Designing a nanobody against a charged helical surface of SqdX

This site on SqdX, a protein from an unclassified Faecalibacterium, posed a problem of mixed chemistry. Its helices and loops placed tryptophans and small hydrophobic patches among many arginines and a few acids, so a binder had to cover nonpolar surface while accommodating the charges around it. Every structure below, and every gain or loss in binding, was computed rather than measured.

Target: MTVEDRQKCRAALWHWKLIERQTDPRNLSWAQALRRTAAYYERRDPIRAGILKERYRRHRTEEQVLEELHIGRTTYQKANTDLMSTLAVYAAQEGAL

Starting nanobody: QVQLVESGGGLVQPGGSLRLSCAASGFTLSNYDVNWYRQVPGQGLEWVTSITPDDFTLYADSVKGRFTVSRDNPKSTVSLQMNSLKPEDTGVYYCMAVNSENLDVRHWGQGTQVTVSS

The predicted pose of the binder on its target:
Amino acid sequence: MTVEDRQKCRAALWHWKLIERQTDPRNLSWAQALRRTAAYYERRDPIRAGILKERYRRHRTEEQVLEELHIGRTTYQKANTDLMSTLAVYAAQEGAL
Amino acid sequence: QVQLVESGGGLVQPGGSLRLSCAASGFTLSNYDVNWYRQVPGQGLEWVTSITPDDFTLYADSVKGRFTVSRDNPKSTVSLQMNSLKPEDTGVYYCMAVNSENLDVRHWGQGTQVTVSS
């Protein structure tokens, strides 16, 4: 995953609630990639699903997320990397990357 | 001192145009997502558009096709070109910058008034 692709994935995560409400074809591909990413973790990983909700949908600070999920910074950083990698795979499949 | 300052607001008739500017001082916008919001009378804060460091843009459906956001990293500015303005575009327009590498670093401007009235 390139630096540019990682930045696009981070921007898409951060703007997720806005992207999901758009009808622009560019945003539909990202919206679907984000939906698939959330669905992937919702049934199997409460930490990563919690980060998607608290960090990227609710825009809570990193510290608030660590406290809410009862996780440490190393666990959070690993989970964030996983989220962006999973999103990048789905975004490529949807044609957004 | 870190500041984000909007300018370019004013009174315009329906169908007219305005160009808003958002200028950073004390920091550079090159690593920032820049967001435009508006406070519409009688309503909450409404998102208008966003632009990333790599010029990835997003628009609210209500302004798509009429508004264009752009950035000028050497000048540390972001501009919002607003065309075909409608009375419902009336409000205070704020720019807000979020550091793309540290999402907890956020700066708000003071706002600039846009009034669309015949």

Numbering is sequential along each chain, with no antibody scheme applied. Mutations are always in the binder.

1. Predicted affinity for L103→S/D104→T: a steep decline from the running best, here the starting nanobody. In CDR3, L103 had rested against target W14, while D104 formed a salt bridge with target R55 and hydrogen-bonded to the backbone of E62. The variant could not be placed reliably, perhaps because it gave up both hydrophobic bulk and a charge pair.

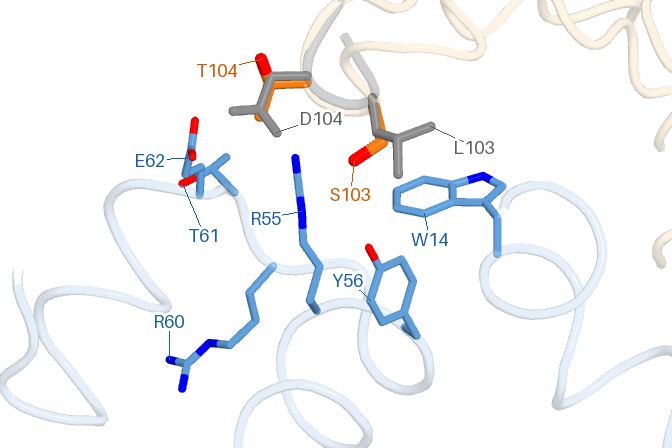
L103→S/D104→T overlaid on the earlier pose near target W14, R55 and E62, with old side chains gray, new ones orange and target residues blue. These views use one predicted model apiece and draw its polar contacts as dashes; only those that persist from model to model count as bonds in the text.

2. The short version for Y59→K/D104→N: much worse predicted binding. CDR2's Y59 had only grazed target Q22 and R26. No dependable binding mode emerged, but asparagine keeps aspartate's shape without the charge that attracted target R55, and lysine may have been unwelcome near R26.

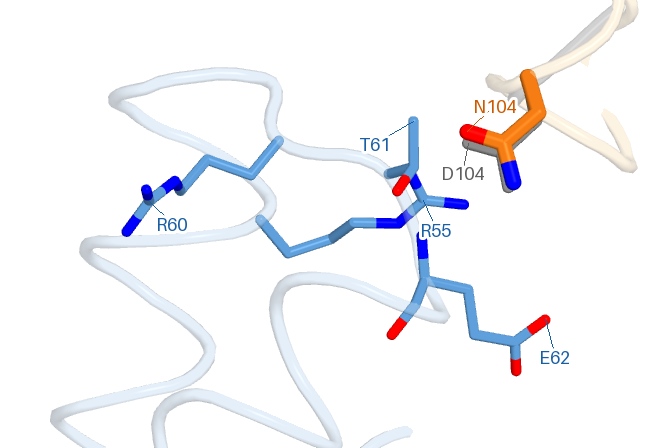
D104→N overlaid on the earlier pose beside target R55, T61 and E62.

3. With N35→A/L103→I, predicted binding weakened sharply. CDR1's N35 had lain at the edge of target H15, and L103 against target W14. The variant's position was uncertain, and these modest contacts did not explain so large a loss.

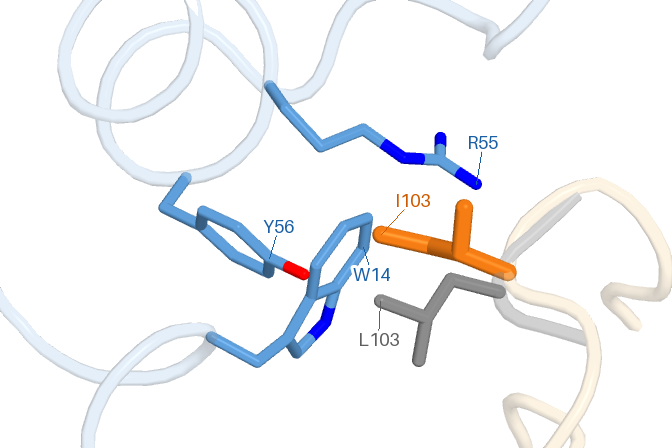
L103→I overlaid on the earlier pose near target W14, R55 and Y56.

4. With S50→P/F56→P/Y59→H installed, the nanobody was predicted to be an inferior binder. In CDR2, S50 had touched target H15 and F56 had leaned on target W30. No trustworthy complex resulted. Two prolines could have strained the backbone, besides removing an aromatic contact.

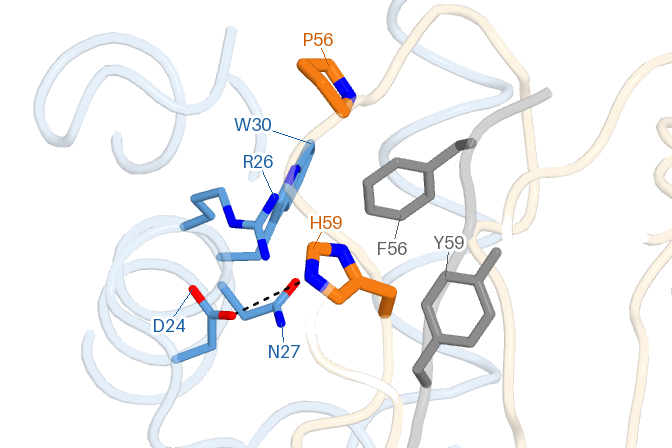
F56→P/Y59→H with target D24, R26, N27 and W30.

5. Predicted affinity for S50→G/F56→M/Y59→L: a decline from the running best. The same three positions changed, again without a reliable placement. Methionine is hydrophobic, but may have been a poor substitute for a flat ring against target W30.

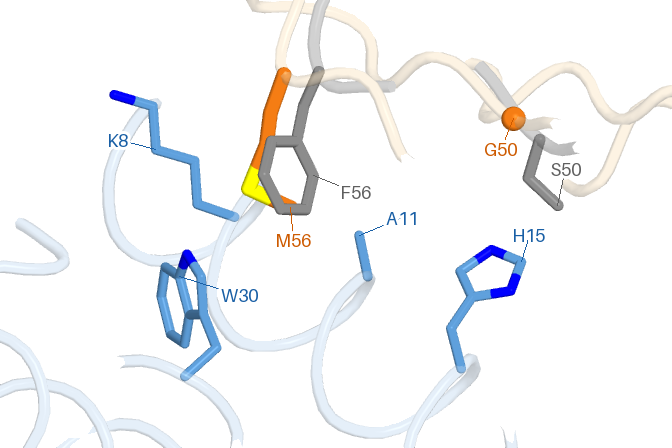
S50→G/F56→M with target K8, H15 and W30.

6. The short version for S50→Q/F56→I: binding was predicted to be far weaker. The geometry of the complex was unresolved. Glutamine may have crowded target H15, or isoleucine may have covered target W30 poorly.

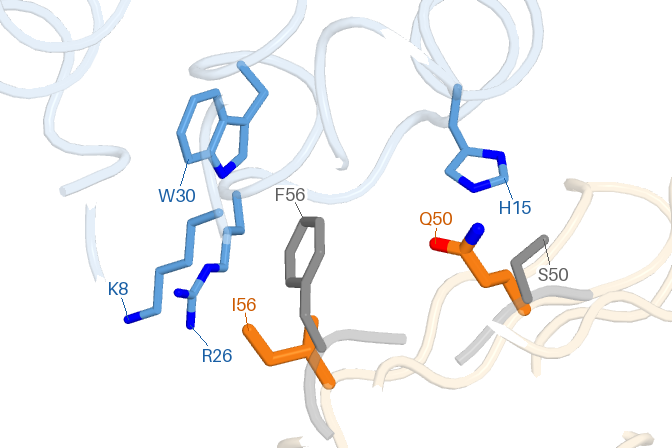
S50→Q/F56→I with target H15, R26 and W30.

7. With T52→L/L103→Q, predicted binding improved greatly, and this design became the running best. CDR2's T52 had scarcely reached target A11, whereas leucine lay against both A11 and H15. Q103 kept the contact with target W14, added one with R10 and hydrogen-bonded to R10's backbone. The pose shifted, bringing binder D33, P53 and D54 against target H15, A11 and K8 respectively, while binder K64 left target D24. Extra nonpolar coverage and the new hydrogen bond were both plausible contributors.

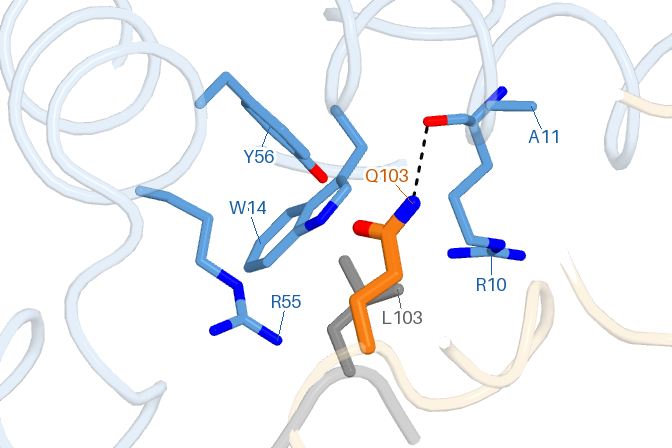
L103→Q with target R10, A11 and W14.

8. With F56→S/R106→M installed, the nanobody was predicted to be a far poorer binder. F56 had covered target R26, N27 and W30, but serine merely brushed E4. CDR3's M106 still met target W14, as arginine had. Binder L52 also lost target A11, and binder D54 lost its salt bridge to K8. Removing the ring probably unseated CDR2, although its effect was not isolated.

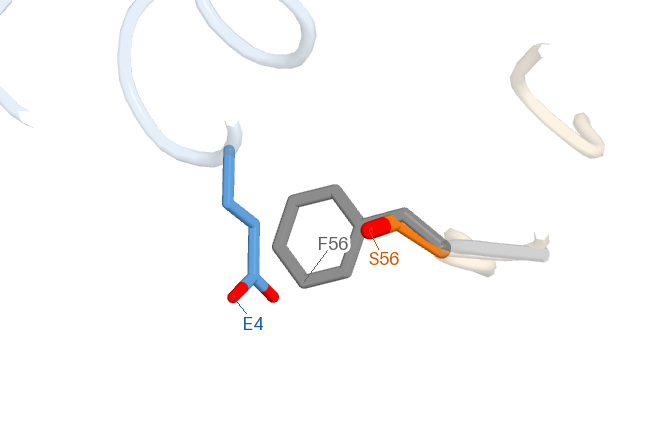
F56→S near target E4, with the old binder overlaid on the new pose.

9. Predicted affinity for P53→F/L58→R/D104→I: a large drop from the running best. P53 had contacted target Q7 and A11, and L58 had nestled among target H15, I19 and Q22. No convincing complex formed in the model. The design put a charge at a largely nonpolar contact and a hydrocarbon at the R55 salt bridge, and either could have been costly.

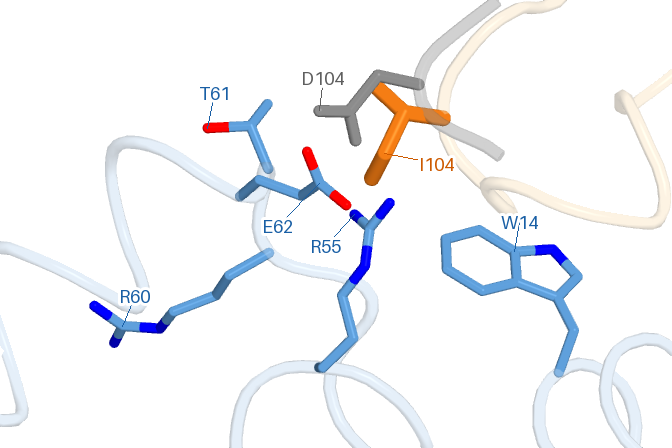
D104→I overlaid on the earlier pose near target R55, T61 and E62.

10. The short version for V98→I/N99→D: better predicted binding, so both CDR3 mutations were carried forward. V98 had sat against target W14, yet isoleucine only skimmed W14 and H15, and binder R106 lost its W14 contact too. Position 99 had no lasting target contact before or after. The contacts did not explain the gain, though added negative charge may have suited this basic surface.

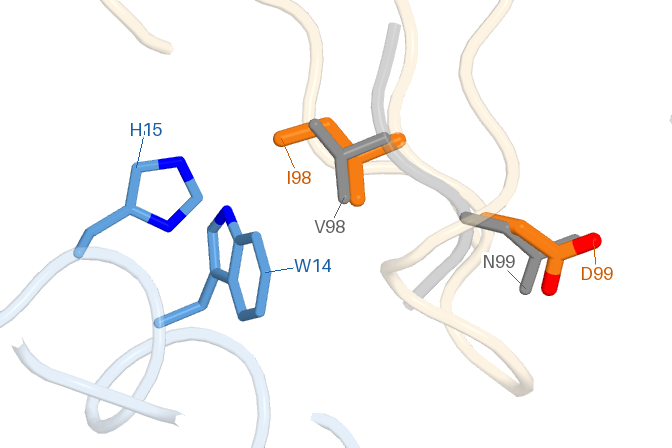
V98→I/N99→D with target W14 and H15.

11. With D33→F/D104→H, predicted binding weakened severely. CDR1's D33 had touched target H15, and D104 had still been paired with target R55. The variant had no well-defined placement. Histidine could not supply the negative charge for that pair, which offered one explanation.

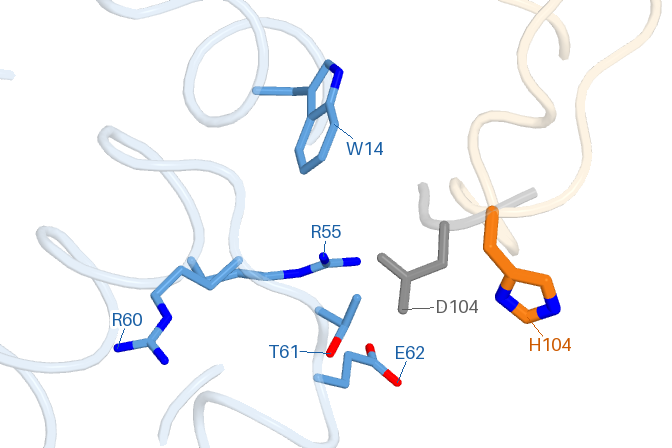
D104→H with target R55, T61 and E62.

12. With D33→H/Y59→H installed, the nanobody was expected to be a much weaker binder. H33 contacted target R10 and A11 instead of H15, and position 59 switched its backbone hydrogen bond from target Q22 to N27. The framework gained contacts with target Q22 and D24, but binder L52 lost H15, and binder D54 lost its salt bridge and hydrogen bond to R26. The framework gains apparently failed to offset those losses.

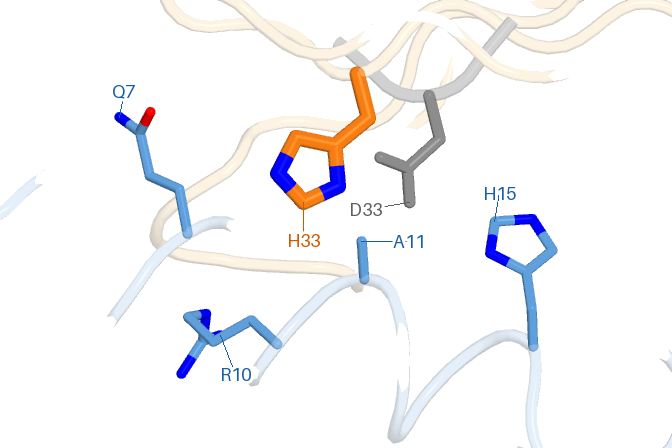
D33→H with target R10, A11 and H15.

13. Predicted affinity for D33→E/N35→R: a major decline from the running best. Both original residues had bordered target H15, and the variant could not be positioned with confidence. Two longer, charged side chains may have overfilled that space.

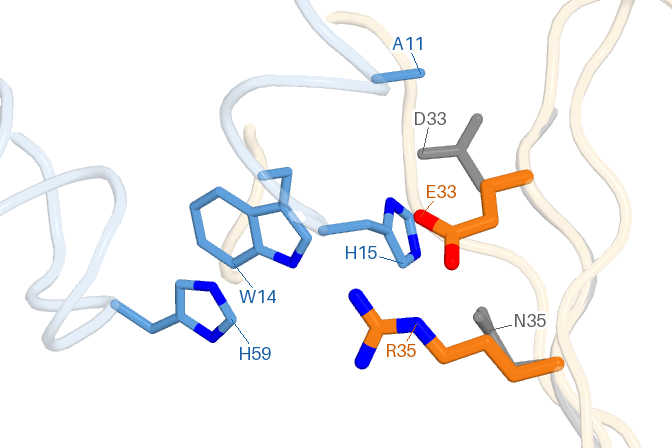
D33→E/N35→R overlaid on the earlier pose near target W14 and H15.

14. The short version for Q103→T/D104→G: much poorer computed binding. No credible arrangement was found. Threonine was probably too short to reproduce Q103's hydrogen bond to the target R10 backbone, and glycine left nothing to pair with target R55.

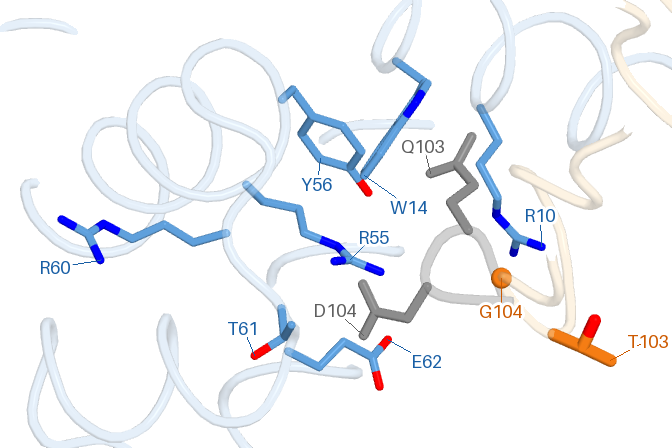
Q103→T/D104→G overlaid on the earlier pose near target R10, W14 and R55.

15. With Y59→P/E101→K, modelled binding fell steeply. Y59's backbone had hydrogen-bonded to target Q22, and CDR3's E101 had formed a salt bridge with target R10. The new geometry was uncertain, but lysine would be expected to repel R10, and proline removes a backbone hydrogen-bond donor.

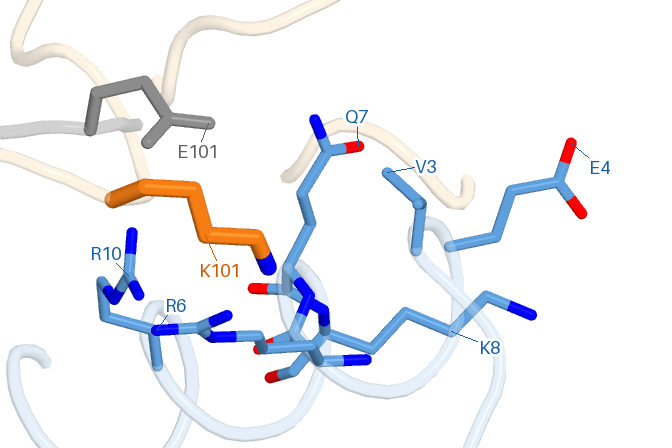
E101→K overlaid on the earlier pose near target R6, Q7 and R10.

16. With Y59→R/D104→N installed, the nanobody was predicted to be a greatly inferior binder. As in design 2, a positive charge at 59 accompanied the loss of target R55's acidic partner, and the model settled on no clear pose.

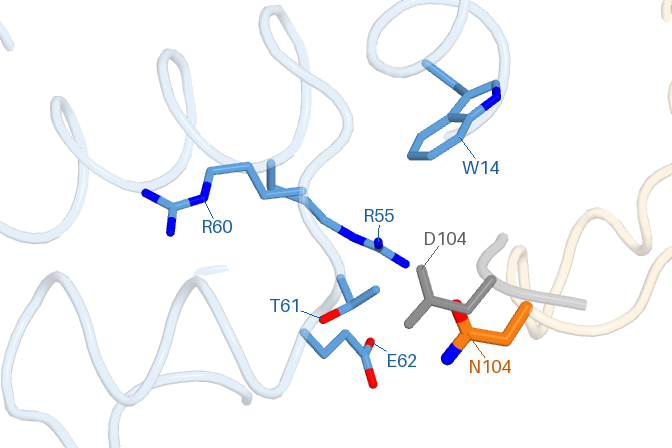
D104→N with target R55, T61 and E62.

17. Predicted affinity for S50→R/P53→T: a sharp fall from the running best. S50 had lightly touched target H15 and L18, while P53 rested on target A11. The complex was poorly defined, possibly because arginine needed much more room than serine.

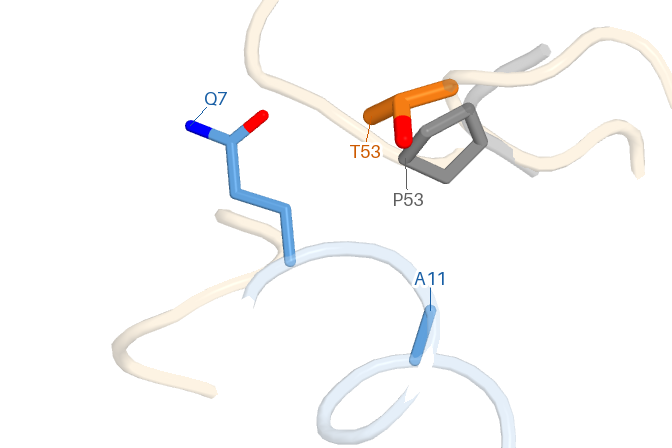
P53→T overlaid on the earlier pose beside target Q7 and A11.

18. The short version for D33→F/P53→V/D54→G: better predicted binding, making this the running best. F33 kept target H15 and extended over R10 and A11, while V53 traded target A11 for E4, Q7 and K8. Glycine gave up D54's salt bridges to target K8 and R26, but binder D55 picked up R26. Binder F56 moved from target R26 and N27 toward K8 and A11, and binder S100 lost its hydrogen bond to R10. Broader coverage of the helix plausibly outweighed the losses. F33's presence here also suggested that D104→H had been the trouble in design 11.

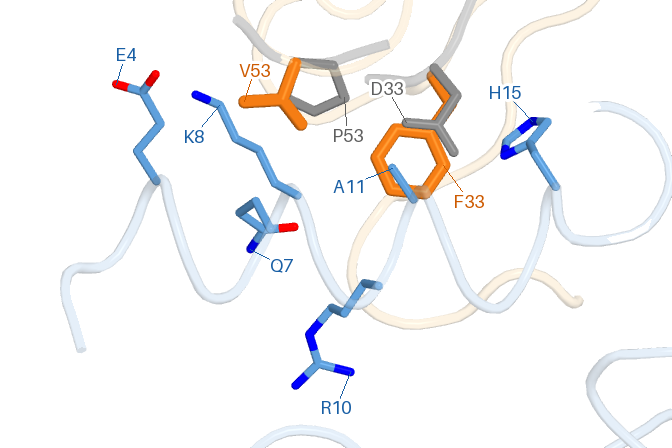
D33→F/P53→V with target Q7, K8, R10, A11 and H15.

Design 18 was the overall best, with a confidently modelled interface and far better predicted binding than the start. It carried D33→F/T52→L/P53→V/D54→G/V98→I/N99→D/L103→Q.

Final nanobody: QVQLVESGGGLVQPGGSLRLSCAASGFTLSNYFVNWYRQVPGQGLEWVTSILVGDFTLYADSVKGRFTVSRDNPKSTVSLQMNSLKPEDTGVYYCMAIDSENQDVRHWGQGTQVTVSS

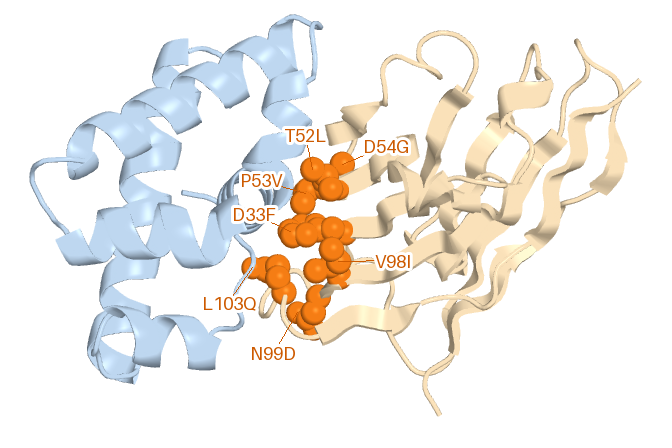
The final complex, with the target pale blue, the binder pale orange and side chains that differ from the start as orange spheres.

For this target, the predictions favored a hydrophobic center flanked by acids. Binder F33 and L52 covered target A11 and H15, with V53 alongside at Q7 and K8. An aromatic ring at 56 reached target I19 and W30, L58 met H15 and I19, and framework W47 lay against L18 and R21. Glutamine at 103 suited target W14, and N35 hydrogen-bonded to H15. Around that center, binder D55, E101 and D104 paired with target R26, R10 and R55 respectively.

The predictions disfavored replacing D104, removing the ring at 56, changing the small serine at 50, or adding positive charge at 35, 58, 59 or 101. Every design changed several residues at once, so these preferences remain inferences from combinations.